A binder for this site on a bacterial PIN domain-containing protein faced a mixed chemical problem: covering nonpolar side chains on a largely helical surface while accommodating the charged and polar groups among them. All structures were computed, and every effect on binding was a judgment drawn from a model's assessment of the interface, not a measurement.

Target sequence: MIKRVFIDTDIILDVALAREPFFTASKIILAMAENNIIIGNISSNCVANIYYILRKSGGDNKARKFILNIVKYITVIVINHRNVLDSLRSKFSDFEDALQHSSAVENQCEYIITRNIEDYKNAKIKVLLPEEFIGMF

Starting minibinder, 63 residues: MKKELKEKLEKFFDREFEELVKAVKRGDFEKVILIWGVKNPSVEALKKRRKERFEFLDELEKR

The predicted pose of the binder on its target:
């Protein structure tokens, strides 16, 4: 069965900004999504964050080109009213992570892939490092 | 990592590699950076990145 996964912002940024030593594992995660080995998901608030970080580092044109490329094979899932309420009521230390988690749960993601495991300690979904997730295959 | 998955990813990365070598030769360095994150684009840098990635996949297959 093809796994539905939520891909945290840091994984996307590892690739976009060529962040070592994380680039290779994160690139493999994106390649798995591009080749339909997994169904990769990011939330609309993640896209906003990615855009602003990439615009700051490399300008508007580069940010848009990168995002346009990845959304061809990564699904952008909605942040809705219920997600906001769930997040405000949650024990998550980072509000944006709470929104991402709530949306991932609603969209039936089996895993959250992130390098920031501690921020997701209260997650209802299993949270894995990129290397751990890839190693399951 | 199962051999079938490893081979599928290697084939995909080799298709990217071939395209990016062409991009280097035509001076499209922005594309090379965008897709493979090579700081100083060159065919040699692409070969190094490919080697690192395939070695990573080899290690995962052995687990």
């Amino acid at each position: 069965m093809i796994k539905r996964v939520f891909i945290d912002t840091d994984i996307i940024l590892d690739v976009a900004l060529a962040r070592e030593p994380f680039f290779t594992a994160s690139k493999i995660i994106l390649a798995m999504a591009e080749n339909n080995i997994i169904i990769g998901n990011i939330s609309s608030n993640c896209v906003a964050n990615i855009y602003y970080i990439l615009r700051k580092s490399g300008g508007d044109n580069k940010a848009r080109k990168f995002i346009l490329n990845i959304v061809k094979y990564i699904t952008v899932i909605v942040i809705n009213h219920r997600n906001v309420l769930d997040s405000l009521r949650s024990k998550f230390s980072d509000f944006e992570d709470a929104l991402q988690h709530s949306s991932a749960v609603e969209n039936q993601c089996e895993y959250i892939i992130t390098r920031n495991i501690e921020d997701y300690k209260n997650a209802k979904i299993k949270v894995l490092l990129p290397e751990e997730f890839i190693g399951m295959f | 990592m199962k051999k079938e998955l490893k081979e599928k990813l290697e084939k995909f990365f080799d298709r990217e590699f071939e395209e990016l070598v062409k991009a280097v030769k035509r001076g499209d360095f922005e594309k090379v950076i965008l897709i493979w994150g090579v700081k100083n684009p060159s065919v040699e840098a692409l070969k190094k990145r490919r080697k690192e990635r395939f070695e990573f996949l080899d290690e995962l297959e052995k687990r």

In the starting model, the binder's first helix lay along target residues Lys27 to Ile37. Its second helix reached target Lys65 and Phe66, and its third covered target Phe23 to Ile28 and extended to Ile134.

## Trial 1

The variant with binder Leu5 to Ala and Gly37 to Trp showed greatly reduced predicted binding and was discarded. In the first helix, Ala5 lost the contacts that leucine had made with target Ile37 and Phe137. The new loop tryptophan lay against target Val15, Ala16, Ala18 and Phe23. Either lost nonpolar coverage or a less flexible loop could have been responsible.

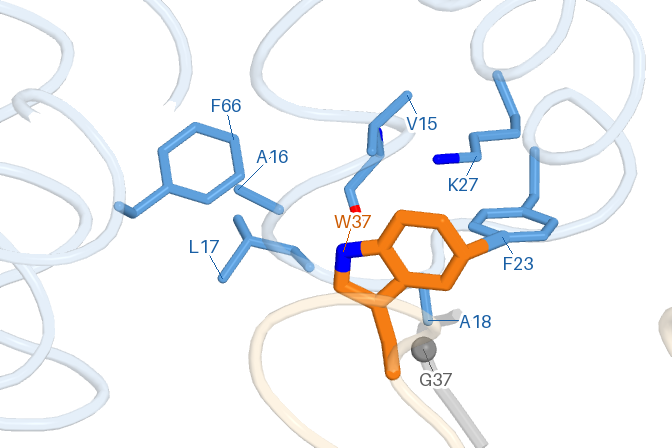
Binder Gly37 to Trp near target Val15, Ala16, Ala18 and Phe23, with the old residue in gray, the new in orange and the target in blue. Dashes in these pictures mark polar contacts in a single prediction; some don't hold up in repeat predictions, and the text doesn't count them.

## Trial 2

Given Phe12 to Lys, the binder was expected to fall far short of the starting design, which was retained. Phe12, in the first helix, had rested against target Ala31, Glu34 and Asn35. Lysine formed a salt bridge with that glutamate but lost the alanine, suggesting that a charge pair could not replace the ring's broad contact.

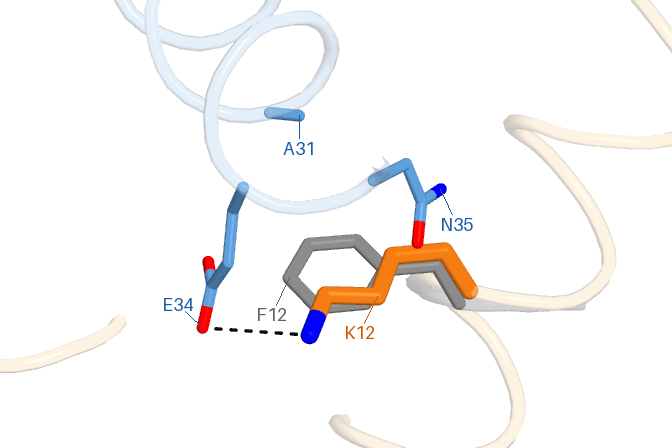
Binder Phe12 to Lys beside target Ala31, Glu34 and Asn35.

## Trial 3

With binder Met1 to Phe and Leu57 to Phe, modelled binding strength seemed higher than for the starting design, and both mutations were carried forward. Terminal Phe1 settled against target Ile134, which methionine had only grazed. In the third helix, Phe57 met target Ile28 as leucine had. Binder Leu9 also gained target Met32, and binder Phe56 gained target Ile134. This trial alone could not apportion the benefit.

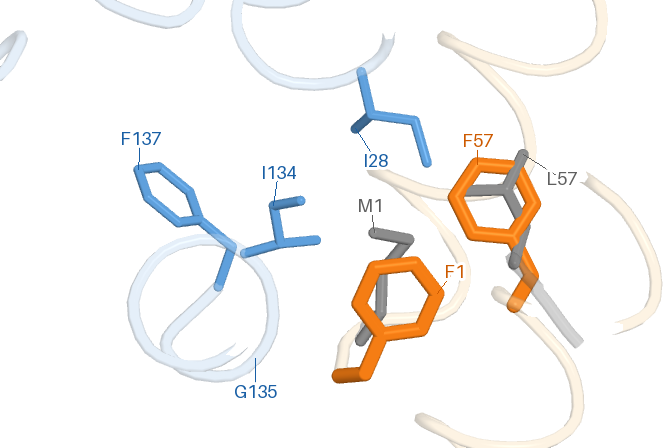
Binder Met1 to Phe and Leu57 to Phe with target Ile28, Ile134 and Phe137.

## Trial 4

Reverting binder Phe1 to Met boosted predicted affinity, giving a new best design so far. Methionine lay against target Phe137 and formed a hydrogen bond with it between backbones, while binder Leu60 gained target Gly135. Only Leu57 to Phe now separated the design from the start, isolating that mutation as beneficial, perhaps because the ring covered target Ile28 more fully.

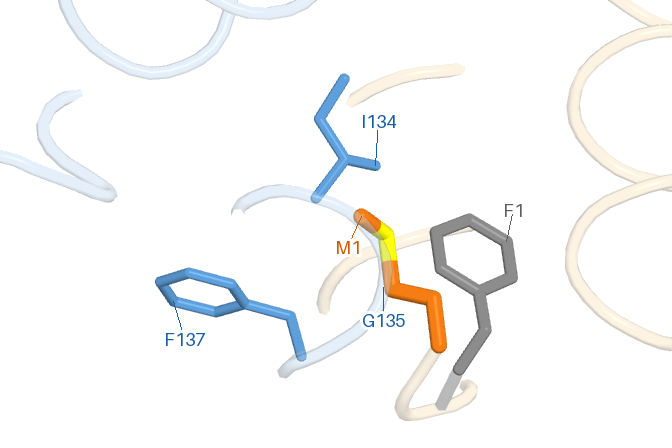
Binder Phe1 to Met near target Ile134, Gly135 and Phe137.

## Trial 5

If binder Phe12 to Trp and Leu34 to Arg were adopted, binding was predicted to be severely compromised, so neither was kept. Tryptophan preserved the contacts with target Ala31, Glu34 and Asn35 and hydrogen bonded to the last, but binder Leu9 lost target Ala31. In the second helix, Arg34 gave up leucine's contact with target Phe66 and only brushed target Lys65, a like charge. Either mutation could have been costly.

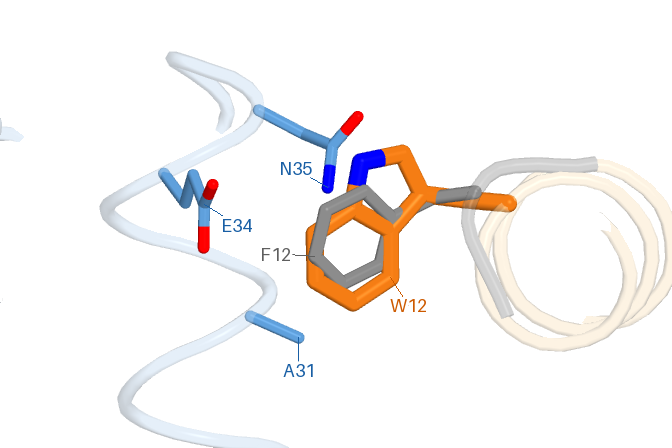
Binder Phe12 to Trp beside target Ala31, Glu34 and Asn35.

## Trial 6

The variant with binder Leu9 to Arg and Arg53 to Lys showed much weaker computed binding than the best design so far and was dropped. It could not be placed reliably, so its contacts were unknown. Leu9, in the first helix, had occupied a nonpolar patch of target Ala31, Met32 and Ile37, whereas Arg53, in the third, had only skimmed target Thr24 and Ile28. Charge in that patch was the likelier cause.

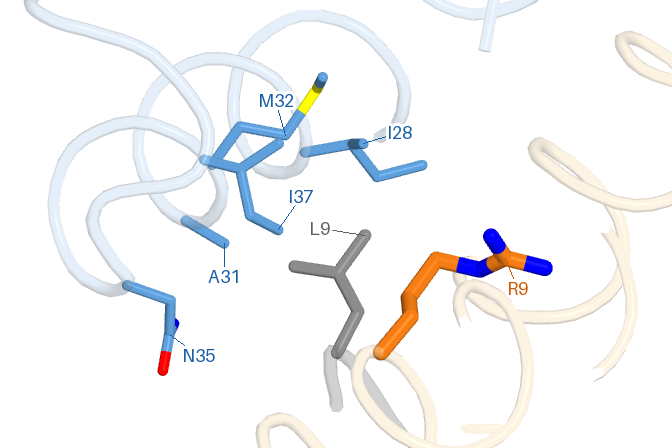
Binder Leu9 to Arg, overlaid on the earlier design's pose, near target Ala31, Met32 and Ile37.

## Trial 7

Given Met1 to Trp and Glu16 to Ala, the binder was expected to fall well below the best design so far, and the pair was rejected. No dependable bound arrangement emerged. Met1 had engaged target Phe137, and Glu16, in the first helix, had formed a salt bridge with target Lys27 despite lying near target Glu34. Loss of that bridge and added terminal bulk were both plausible causes.

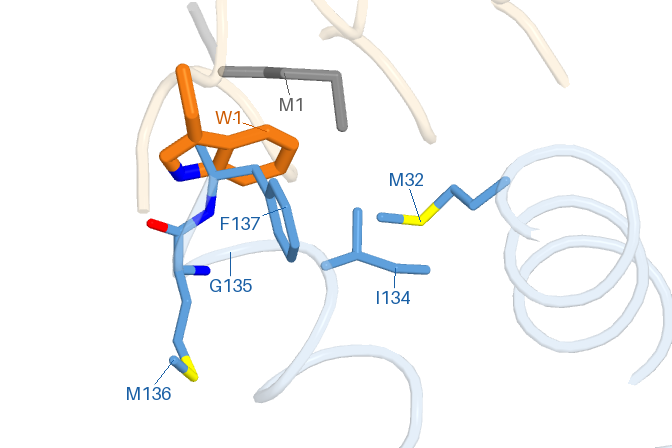
Binder Met1 to Trp, overlaid on the earlier design's pose, near target Met32, Ile134 and Phe137.

## Trial 8

Predicted binding strength for binder Phe12 to Asn seemed lower than for the best design so far, so phenylalanine stayed. Asparagine hydrogen bonded to target Asn35 but no longer reached target Ala31 or Glu34. As with lysine, a new polar interaction apparently did not repay the loss of aromatic surface.

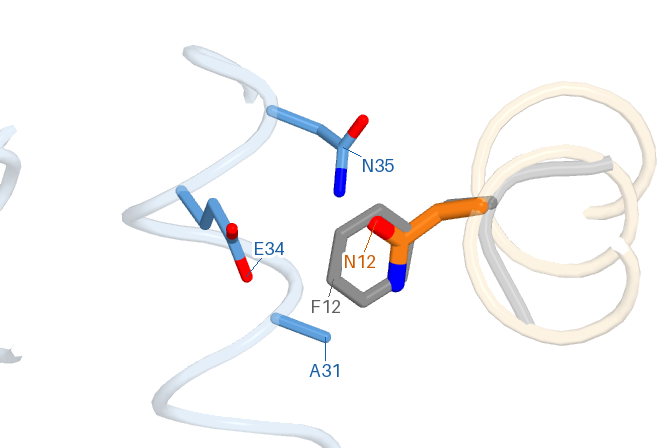
Binder Phe12 to Asn beside target Ala31, Glu34 and Asn35.

## Trial 9

Together, binder Met1 to Tyr and Phe13 to Ser sharply compromised predicted affinity and were not retained. The variant's position on the target was uncertain. Phe13, in the first helix, had covered target Lys27, Ile28 and Ala31, which a small polar serine was unlikely to do. Replacing the methionine beside target Phe137 may also have contributed.

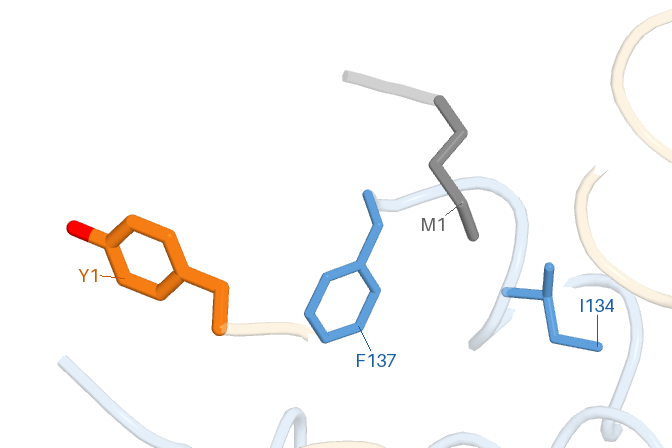
Binder Met1 to Tyr, overlaid on the earlier design's pose, near target Ile134 and Phe137.

## Trial 10

If binder Arg15 to Lys and Gly37 to Leu were introduced, binding was expected to suffer greatly, and both were set aside. Arg15, in the first helix, had only grazed target Asn35, as loop Gly37 had target Ala18 and Phe23. These marginal contacts did not explain the result, and the variant gave no reliable complex. The loop may have needed glycine's small size or backbone freedom.

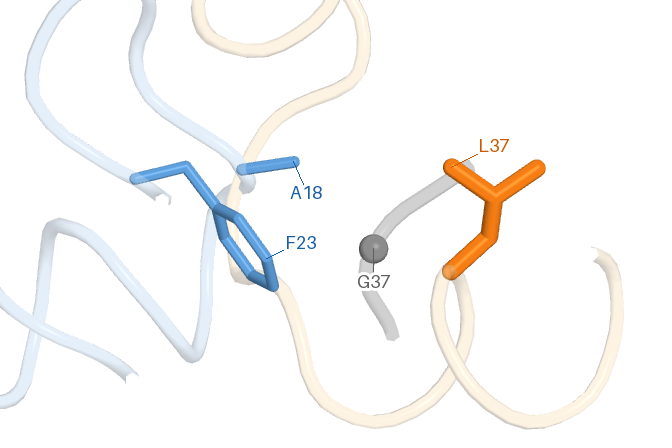
Binder Gly37 to Leu, overlaid on the earlier design's pose, near target Ala18 and Phe23.

## Trial 11

The variant with binder Leu5 to Phe and Arg53 to Phe showed improved predicted binding and became the best design so far. Phe5 kept target Ile37 and Phe137 and added Met32 and Ile134. Phe53 spread across target Phe23, Thr24, Lys27 and Ile28, where arginine had made little contact. The wider nonpolar coverage apparently outweighed the loss of binder Met1's hold on target Phe137, although neither ring could be credited separately.

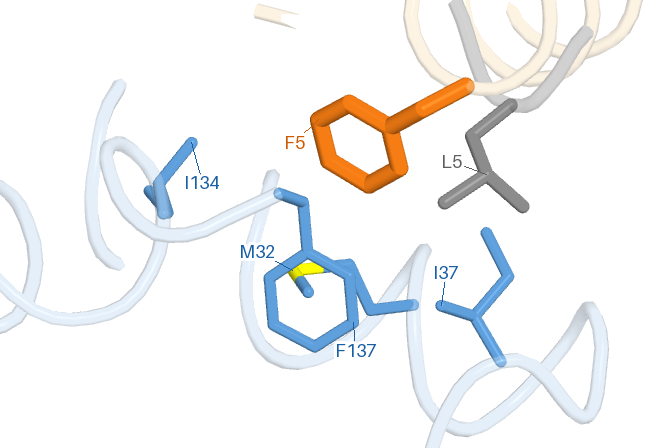
Binder Leu5 to Phe among target Met32, Ile37, Ile134 and Phe137.

## Trial 12

Given Phe13 to Tyr and Phe53 to Val, the binder was expected to trail the best design so far, and both phenylalanines remained. Tyr13 preserved the contacts with target Lys27, Ile28 and Ala31, whereas Val53 scarcely reached target Thr24 and lost the ring's other partners. This pointed to the smaller valine, without excluding a cost from tyrosine's hydroxyl.

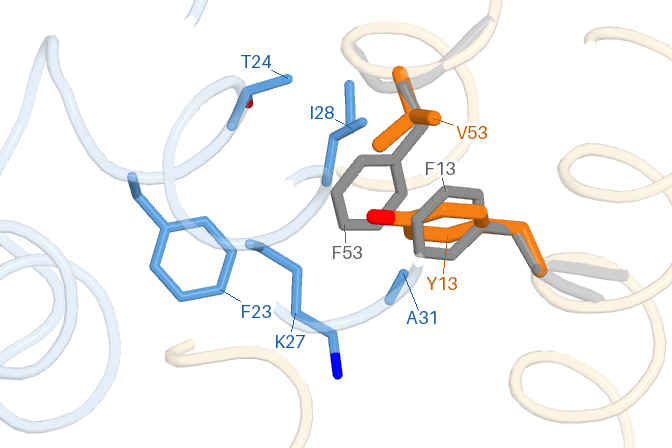
Binder Phe13 to Tyr and Phe53 to Val with target Phe23, Thr24, Lys27, Ile28 and Ala31.

## Trial 13

Computed binding strength for binder Gly37 to Glu seemed lower than for the best design so far, and glycine was kept. Glutamate met target Ala16 and Ala18 and formed a salt bridge with target Lys62, but binder Phe53 lost target Ile28. A side chain in this loop may have disturbed the fit elsewhere, a reading also compatible with the tryptophan and leucine variants.

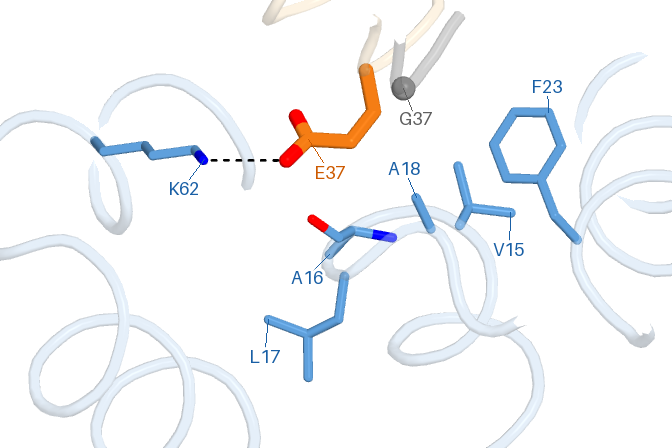
Binder Gly37 to Glu near target Ala16, Ala18, Phe23 and Lys62.

## Trial 14

The binder mutations Lys8 to Thr and Ile35 to Trp left predicted affinity about the same and were not carried forward. In the first helix, Thr8 lost lysine's hydrogen bond to the backbone of target Asn35 and most of its contact with target Ile37. In the second, Trp35 kept the hydrogen bond to target Lys27, plausibly because the binder's backbone supplied it. Both positions appeared tolerant, unless opposing effects cancelled.

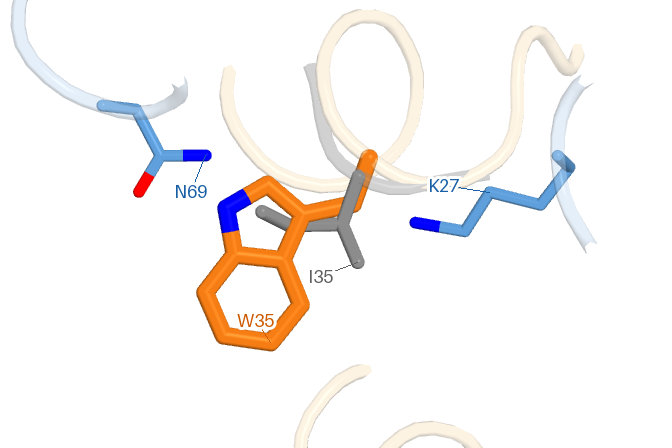
Binder Ile35 to Trp near target Lys27 and Asn69.

## Trial 15

If binder Leu9 to Tyr and Leu60 to Ala were made, binding was predicted to weaken markedly, so both leucines stayed. Tyr9 retained target Ala31 and Met32 but lost Ile37. In the third helix, Ala60 no longer reached target Ile134, which binder Phe5 also lost. Both a poor fit for tyrosine and reduced coverage of that isoleucine may have mattered.

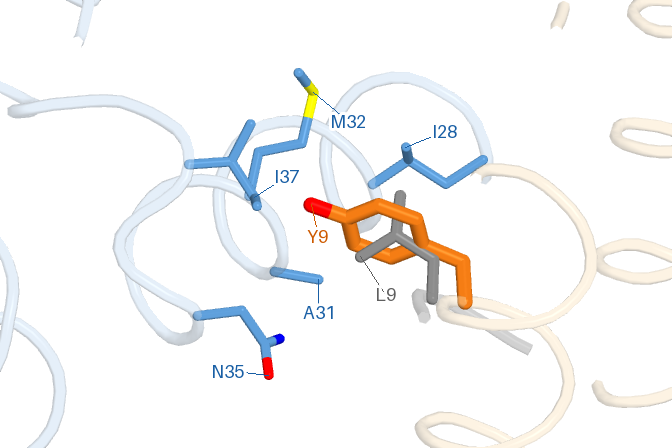
Binder Leu9 to Tyr among target Ala31, Met32, Asn35 and Ile37.

## Trial 16

The binder Arg15 to Ser variant showed essentially unchanged predicted binding and was not adopted. Serine lost only a glancing contact with target Asn35. This tolerance suggested that Gly37 to Leu had been the more damaging mutation in trial 10.

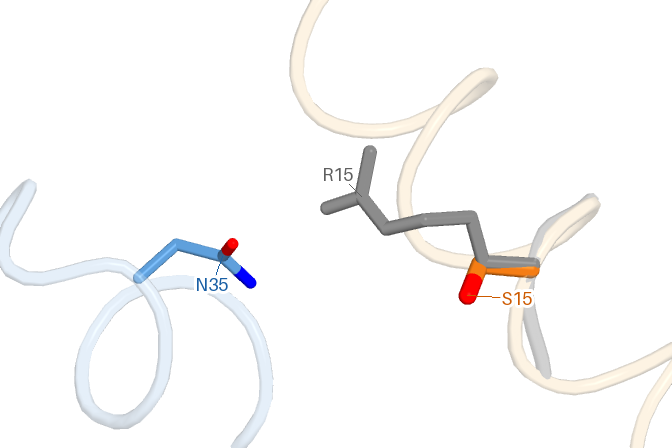
Binder Arg15 to Ser near target Asn35.

## Trial 17

Given Phe13 to Trp and Phe56 to Arg, the binder was expected to fall far short of the best design so far, and the variant was discarded. Trp13 kept target Lys27, Ile28 and Ala31, but the salt bridge from binder Glu16 to that lysine disappeared. In the third helix, Arg56 paired with target Glu131 while losing target Ala25 and Ile134. Crowding by tryptophan or the exchange of nonpolar contact for charge could each have accounted for the decline.

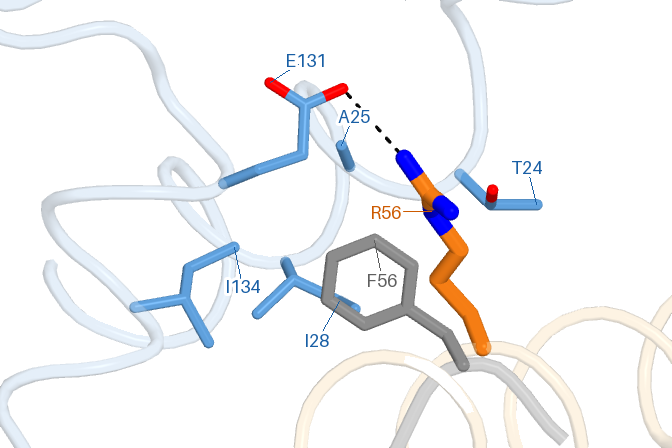
Binder Phe56 to Arg among target Thr24, Ala25, Ile28, Glu131 and Ile134.

## Trial 18

Modelled binding strength for binder Glu18 to Lys seemed level with the best design so far, which was left unchanged. Neither side chain at this first-helix position made a stable target contact, which probably explained the indifference to charge reversal.

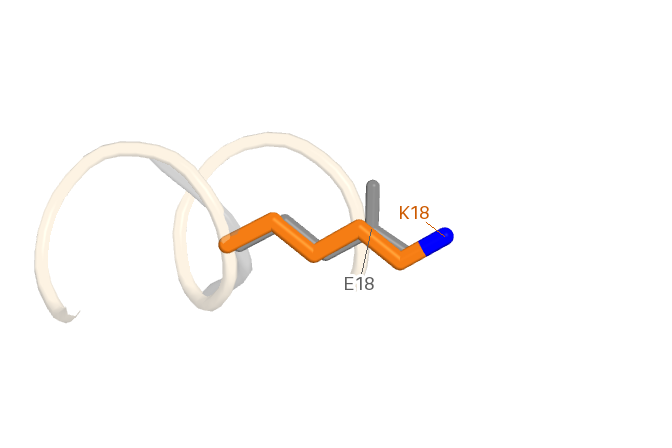
Binder Glu18 to Lys, with no target residue close enough to be drawn.

## Final design and preferences of the site

The best design overall came from trial 11 and carried Leu5 to Phe, Arg53 to Phe and Leu57 to Phe. It was predicted to bind far better than the start, and its interface was modelled with confidence.

Final sequence: MKKEFKEKLEKFFDREFEELVKAVKRGDFEKVILIWGVKNPSVEALKKRRKEFFEFFDELEKR

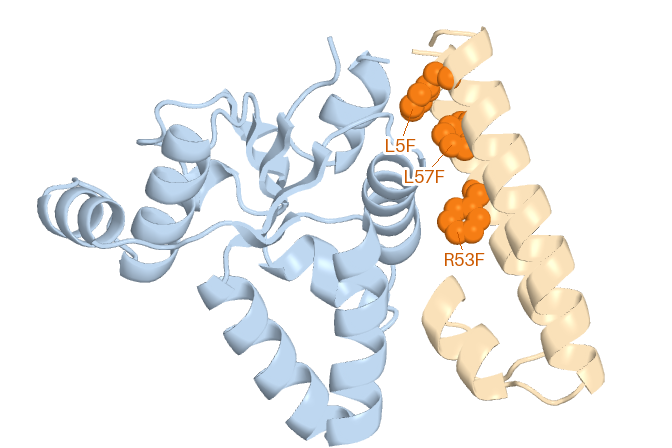
The final complex, with the target in pale blue, the binder in pale orange and the side chains that differ from the start as orange spheres.

The predictions favored broad nonpolar coverage from the binder's first and third helices. In the first, Phe5 and Leu9 covered target Met32 and Ile37, while Phe12 and Phe13 flanked target Ala31. In the third, Phe53, Phe56 and Phe57 converged on target Ile28, and Leu60 met target Ile134. Binder Leu34 added contact with target Phe66. Support for phenylalanine was most direct at binder positions 12 and 57, since the others were changed only in pairs. Salt bridges from binder Glu16, Glu30 and Arg49 to target Lys27, Lys65 and Glu20, respectively, accompanied this core but were not tested individually.

Binder positions 15 and 18, and probably 8 and 35, left room for variation. Elsewhere, the predictions favored keeping glycine at 37, preferring methionine to an aromatic residue at 1, and avoiding small, polar or charged replacements in the nonpolar core, even when they offered a new hydrogen bond or salt bridge. Variants with tryptophan or tyrosine in that core also fared worse, although always alongside another mutation, leaving phenylalanine and leucine as its best supported side chains.